Biochemist: The target is an anti-sigma factor antagonist from Desulfatibacillum: MRIHSKQEQDVMILTPMEKNIDASIQDEFKAALVEAIDEGHKKIVLDLSHVKFLDSSGLGVMVSMVKKLSGSGALAFCGIQEQVGQVFSLTRLDRVFNIYPNKNVALDALVSKGPATEGAV

The starting antibody Fv, numbered sequentially along each chain, is: VH: EVQLVQSGAEVKEPGSSVKVSCKASGGTFNDLFISWVRQAPGQGLEWMGVITPGFGTANYAQKFQGRVTITADESTTTVYMELSSLRSDDTALYYCARLDLVGVDPDGIDIIFDPWGQGTLVTVSS VL: AIRMTQSPSSLSASVGDRVTITCRASQSIYYALNWYQQKPGKAPKVLIYGASSLQSGVPSRFSGSGSGTDFTLTISRLQPEDFATYYCQQFFSPELSFGGGTKVEIK

In silico complex, binder last:
């Protein structure tokens, strides 16, 4: 599975380049998200602008990763196409996920003013 | 290999509430989407709503909005459907079913109910 | 809500017959339609999804066709185990809905 990654300040932007996120590529999709978290990225933008289709496996990965980051970071979504948006509406994930129109808006929403300084000790 | 097992039959008085359970196994509970569908005797199927157990958020059919509550308990991997202010026309077989996304066709995201629980008969006495 | 109208409401057919069941949506739902089979005392079972895709393990005598507002389920050679009620179900809208059902009886 091809995923483009780009770090902007303290935010990692992950862009899956595949039209389909399904069971055939679910393991690679999950591995890419887990790898970003394991490398210490706490603020992640998942840019779904190329994604037209997903199955329950792909959606489950998104749910799991949001929960994994909820206490220590943030996962934001952008570029949601119509059919994916309908699934998010049915499941009410549109009320839970941080969804933005595009990666620039998502980036602006996640970029901190600055990290808390360790020197305050 | 997700399996759904429901609680047993219930007999209820008009005006009371019923709470039906649906225990899920064979998958990761927080990755499931569980729907409720009922069927009155000799009648068709009615969709009632769906829950996302990972966040405890639910979407309800307009007909049941205000009377139905769907909840999830991660520790027991169990979803509950509660229907209040029962009437005799609420006598039905209540099913839970997994809402599954089948993305094999590039033209769409297909949404099916598979698998289903065995059903729970709720009888509201007159 | 999208209303789904099935016809006929019931039919009688002989083993070996070709059976056709129709489902009409009150608005275009494109291909967002499933077919389910329900035998007496059993939960429904999905046969066809996305108007025409056959679910794994479903016999090839079942087929689905149509798009937009008009959909058809066909059983090419009715078998004794096909006595059931058949339901269409749309998933175009977040308010999911079923057709009224078609009962298939042996005669």

Structural biologist: The structures and binding effects are all computed, not measured, and could be mistaken.

Biochemist: Heavy Ala58 grazes target Arg92, and heavy Gly108 grazes target Phe53 and Gln83. Is heavy A58E/G108E expected to enhance or reduce affinity?

Structural biologist: Expected to reduce it. Both glutamates stay marginal, and no salt bridge forms with Arg92. Although heavy Thr57 gains a backbone partner in target Thr91, the added charges may cost more than they return.

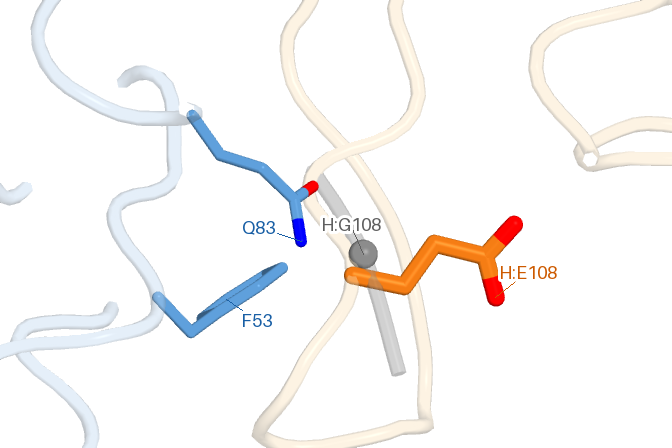
Heavy G108E beside target Phe53 and Gln83, with the old residue gray, the new one orange and the target blue. In every panel, a dashed line is a polar contact in that particular model; the text counts only contacts that most of the models share.

Biochemist: Heavy Ile111 rests against target Leu90. What would you expect from I111R?

Structural biologist: Weaker binding, likely. The antibody adopts a different pose, with the arginine hydrogen-bonding to the backbone of target Arg95. A long, charged side chain probably suits the greasy surface of Leu90 poorly.

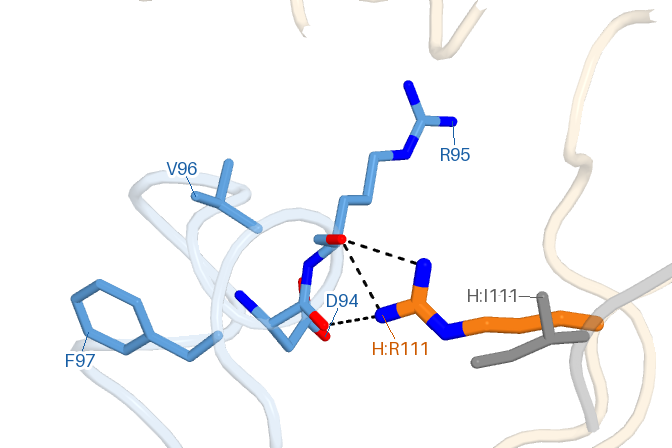
Heavy I111R near target Asp94, Arg95, Val96 and Phe97, with the old binder laid onto the new pose.

Biochemist: Heavy Leu99 also touches target Leu90. Heavy Leu101 lies against target Asp55, Ser56, Leu59 and Val87, its backbone hydrogen-bonding to Ser56. How is binding affected by L99Q/L101H?

Structural biologist: Very negatively, by prediction. No reliable pose emerges. Making two leucines polar plausibly spoils their hydrophobic packing, though I can't divide the blame.

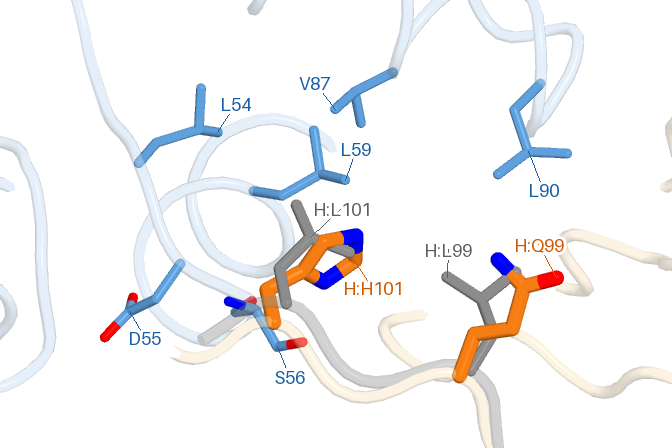
Heavy L99Q/L101H laid onto the earlier pose, near target Ser56, Leu59, Val87 and Leu90.

Biochemist: Heavy Ile109 nestles among target Phe53, Leu54, Gln83, Val84 and Val87, with a backbone hydrogen bond to Gln83. Is the antibody a worse binder after I109W?

Structural biologist: Yes, it is predicted to bind far worse, and its placement becomes uncertain. Tryptophan is hydrophobic too, so I suspect its rigid ring is simply too large for this hollow.

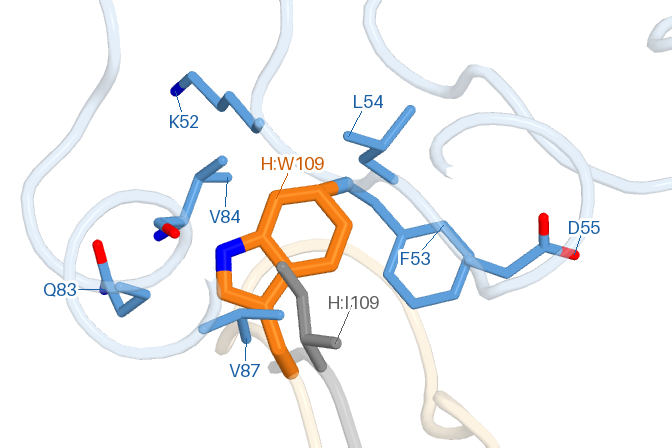
Heavy I109W among target Phe53, Leu54, Gln83, Val84 and Val87.

Biochemist: Heavy Asp31, in CDR-H1, sits against target Gly60. Estimate whether D31T improves, impairs or maintains binding.

Structural biologist: Likely improves, and this variant becomes the baseline. Threonine keeps Gly60 and also reaches target Val63. An uncharged side chain with a methyl group probably suits that nonpolar helix face better than a carboxylate does.

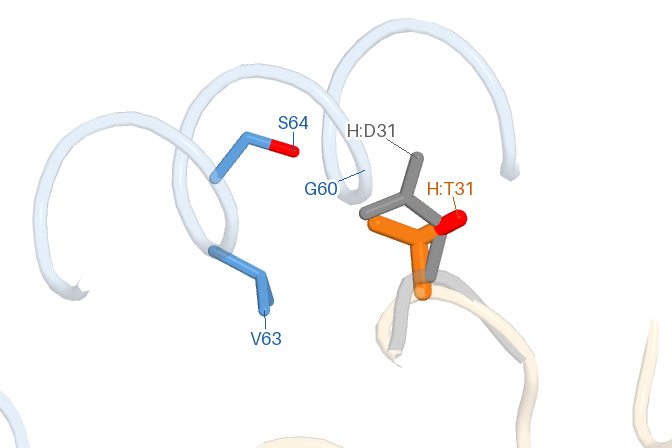
Heavy D31T beside target Gly60, Val63 and Ser64.

Biochemist: The backbone of heavy Gly54, in CDR-H2, hydrogen-bonds to target Lys67. Is binding worse or better with G54A?

Structural biologist: Better, in the prediction, so it joins D31T in the baseline. The bond remains, and the changes appear over in CDR-H3. Heavy Val104 gains a backbone pairing with target Leu54, while heavy Leu101 and Ile109 give up some contacts. Alanine may stiffen its own loop, but the local contacts don't explain the gain.

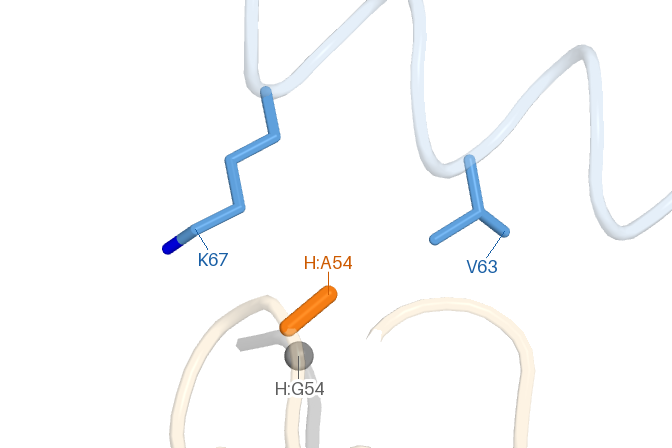
Heavy G54A near target Val63 and Lys67.

Biochemist: Heavy Asp105 skims target Lys52, Phe53 and Gln83, and light Leu96 leans on target Leu90. Is heavy D105Q with light L96E expected to enhance or reduce affinity?

Structural biologist: Expected to reduce it sharply. The glutamine stays peripheral and the glutamate finds no steady partner. Heavy Trp47, Val50 and Asn59 also lose hold of Leu90. I suspect the charge beside that leucine, though neither mutation appears alone.

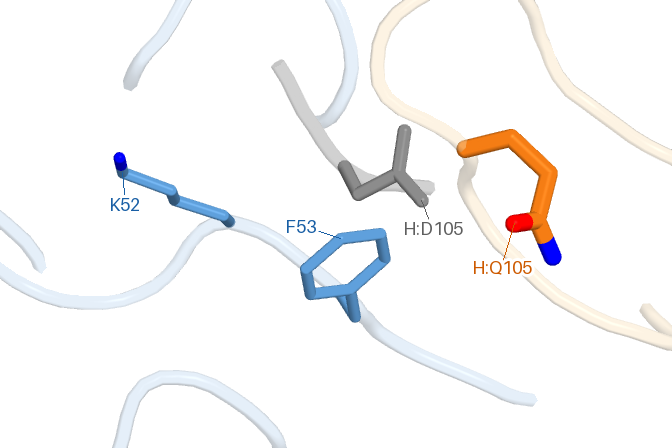
Heavy D105Q near target Lys52 and Phe53.

Biochemist: Heavy Ala54 has its backbone bond to target Lys67, and heavy Asp100 hydrogen-bonds to target Ser56. What would you expect from A54K/D100Y?

Structural biologist: Much weaker binding, probably. The lysine touches target Val63 and Lys67, bringing two positive charges close together, and the tyrosine meets Ser56 without the hydrogen bond. Either repulsion or the missing bond could be responsible.

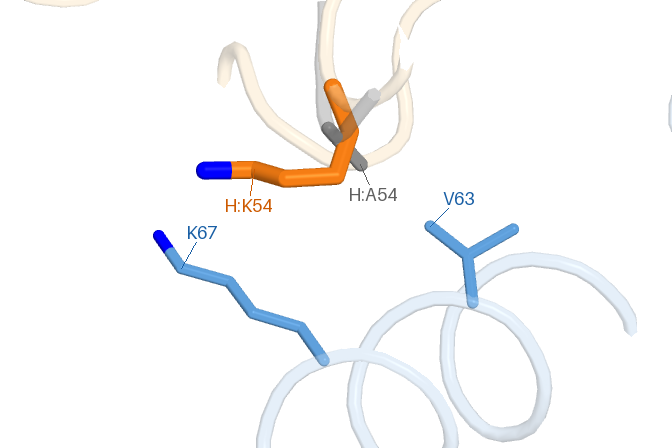
Heavy A54K beside target Val63 and Lys67.

Biochemist: In the baseline, heavy Leu101 contacts target Asp55, Ser56 and Leu59, while heavy Gly103 only brushes target Phe53, Leu54 and Asp55. How is binding affected by L101R/G103N?

Structural biologist: Very negatively, the predictions say. Arginine moves over to Phe53, Leu54 and Asp55, abandoning Leu59 and the backbone bonds to Ser56, and asparagine touches Phe53. Losing the leucine's fit seems the likelier cause, but the pair leaves that open.

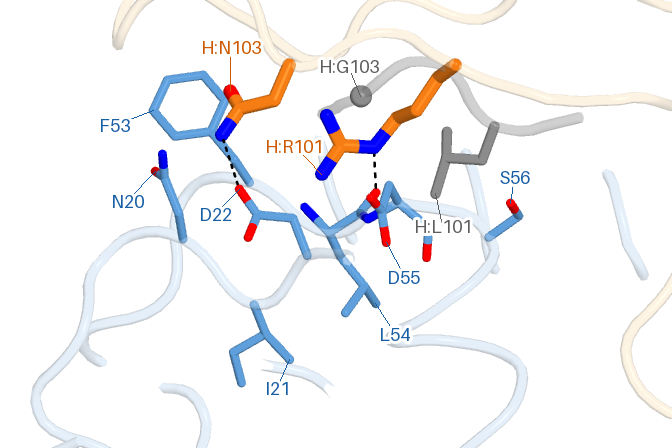
Heavy L101R/G103N near target Phe53, Leu54, Asp55 and Ser56.

Biochemist: Take that same heavy Leu101 alone, with its packing and its bonds to target Ser56. Is the antibody a worse binder after L101G?

Structural biologist: Yes, far worse by prediction. Glycine hardly reaches target Asp55 and Ser56, and the hydrogen bonds go, even though they involve the binder's backbone. The side chain probably both covers target Leu59 and holds the loop in position to make them.

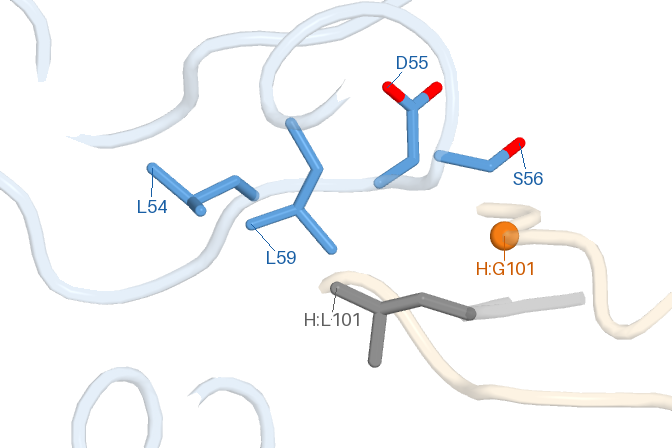
Heavy L101G near target Leu54, Asp55, Ser56 and Leu59.

Biochemist: Heavy Val104 pairs backbones with target Leu54 and nestles against it, Gln83 and Val84. Estimate whether V104I improves, impairs or maintains binding.

Structural biologist: Likely impairs. Isoleucine keeps the pairing, but of those packing partners it retains only Val84. The extra carbon may be awkward to accommodate, so a larger side chain ends up touching less.

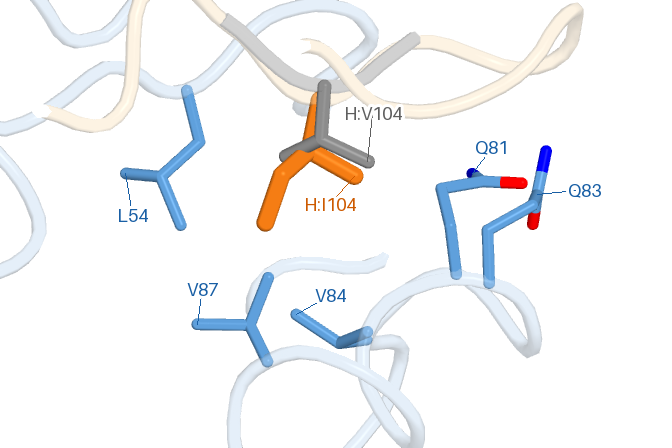
Heavy V104I among target Leu54, Gln83, Val84 and Val87.

Biochemist: Heavy Leu99 rests on target Leu90. Is binding worse or better with L99P?

Structural biologist: Predicted to be worse. Proline makes no lasting target contact, and the pose shifts, bringing heavy Leu32 onto target Leu59, Gly60 and Val63 while heavy Thr31 leaves Gly60. Proline likely lacks leucine's reach and may distort the base of CDR-H3.

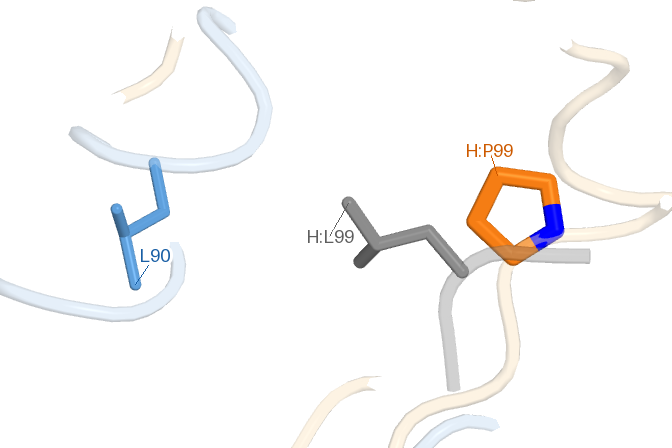
Heavy L99P near target Leu90.

Biochemist: Heavy Val104 holds target Leu54, Gln83 and Val84, and heavy Ile109 currently lies on target Gln86 and Val87. Is V104S/I109V expected to enhance or reduce affinity?

Structural biologist: Expected to do neither, so the baseline stays. Serine loses the backbone pairing and just skims target Phe53. Valine 109, however, settles against target Phe53, Leu54 and Val87 and bonds to Gln83 through its backbone. The two positions seem able to take turns covering this patch.

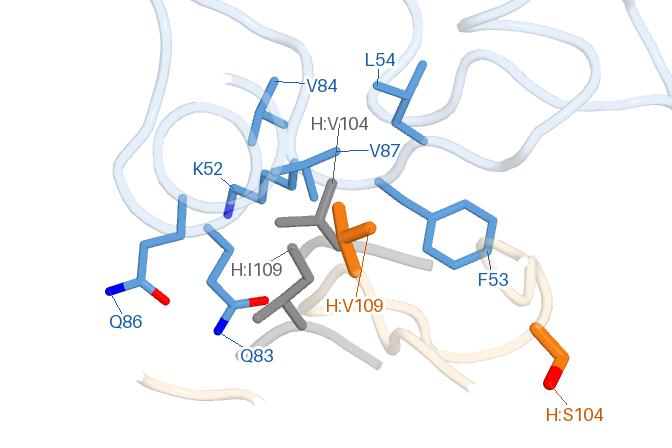
Heavy V104S/I109V near target Phe53, Leu54, Gln83 and Val87.

Biochemist: Heavy Gly103 lightly brushes target Phe53, Leu54 and Asp55, as light Pro94 does target Ser89 and Leu90. What would you expect from heavy G103I with light P94D?

Structural biologist: Stronger binding, probably, and both enter the baseline. Isoleucine lies against target Asn20, Phe53, Leu54 and Asp55. Aspartate hydrogen-bonds to Ser89 and forms a salt bridge with target Arg92, although heavy Trp47 and Val50 come away from Leu90. Added packing and a well-matched charge could each help, and I can't credit either alone.

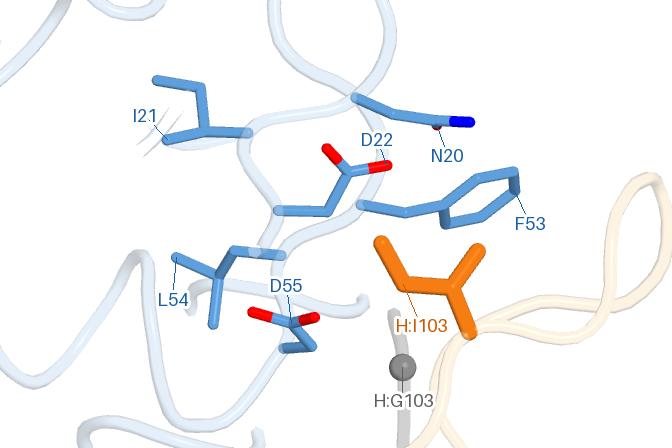
Heavy G103I against target Asn20, Phe53, Leu54 and Asp55.

Biochemist: Heavy Leu101 now touches target Asp55, Ser56, Leu59 and Val87, still with its backbone bonds to Ser56. How is binding affected by L101S?

Structural biologist: Negatively, as modelled. Serine keeps Asp55 and the backbone pairing with Ser56 but loses Leu59 and Val87. That suggests hydrogen bonds alone can't replace the leucine's hydrophobic bulk.

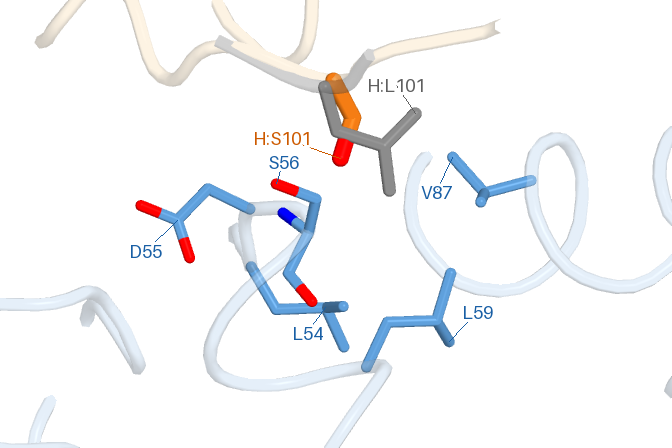
Heavy L101S near target Asp55, Ser56, Leu59 and Val87.

Biochemist: Heavy Asp107 bonds through its backbone to target Gln83, and heavy Ile111 rests on target Leu90. Is the antibody a worse binder after D107W/I111P?

Structural biologist: No, it is predicted to bind about the same, and the baseline stands. Tryptophan loses the bond and only grazes target Phe53 and Gln83, while proline still meets Leu90. Position 107 may be too peripheral to matter much, and proline, unlike arginine, keeps position 111 nonpolar.

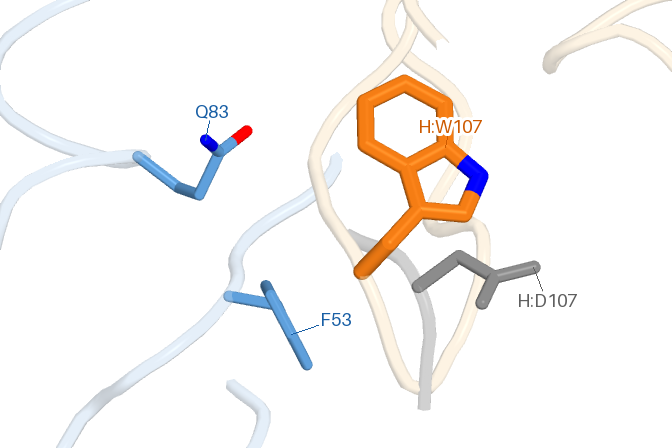
Heavy D107W near target Phe53 and Gln83.

Biochemist: Which design comes out best overall?

Structural biologist: The one carrying heavy D31T/G54A/G103I and light P94D. It has a confidently modelled interface and is predicted to bind far better than the starting antibody. Its sequence is: VH: EVQLVQSGAEVKEPGSSVKVSCKASGGTFNTLFISWVRQAPGQGLEWMGVITPAFGTANYAQKFQGRVTITADESTTTVYMELSSLRSDDTALYYCARLDLVIVDPDGIDIIFDPWGQGTLVTVSS VL: AIRMTQSPSSLSASVGDRVTITCRASQSIYYALNWYQQKPGKAPKVLIYGASSLQSGVPSRFSGSGSGTDFTLTISRLQPEDFATYYCQQFFSDELSFGGGTKVEIK

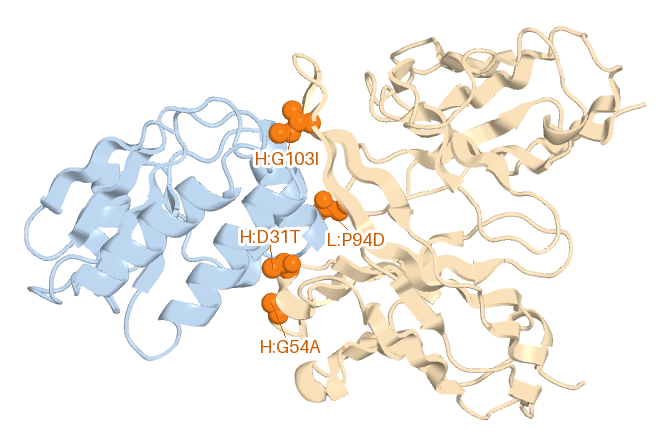
The final complex, with the target pale blue, the binder pale orange and the side chains that differ from the start as orange spheres.

Biochemist: So what does this target want from a binder?

Structural biologist: The predictions favor hydrophobic side chains of the right size. In CDR-H3, that means leucine at heavy 101 against target Leu59 and Val87, with its backbone bonded to Ser56, and a branched aliphatic residue at heavy 109 by target Phe53, Leu54 and Val87. Target Leu90 takes nonpolar neighbors at heavy 99 and 111 and light 96. Heavy Phe33 and Phe55 cover the surface around target Leu59, Val63 and Leu93, though no variant probes them.

Around that core, the predictions favor small, uncharged residues, threonine at heavy 31 and alanine at heavy 54. They also favor, as a pair, isoleucine at heavy 103 by target Phe53 and aspartate at light 94 facing target Ser89 and Arg92. Heavy Asp100 and its bond to target Ser56 look worth keeping.

They argue against shrinking heavy Leu101 or making it polar, against tryptophan at heavy 109, isoleucine at heavy 104 and proline at heavy 99, and against charge beside target Leu90. More tentatively, since the evidence comes from paired mutations, they disfavor a positive charge next to target Lys67 and added acidic residues that have no partner.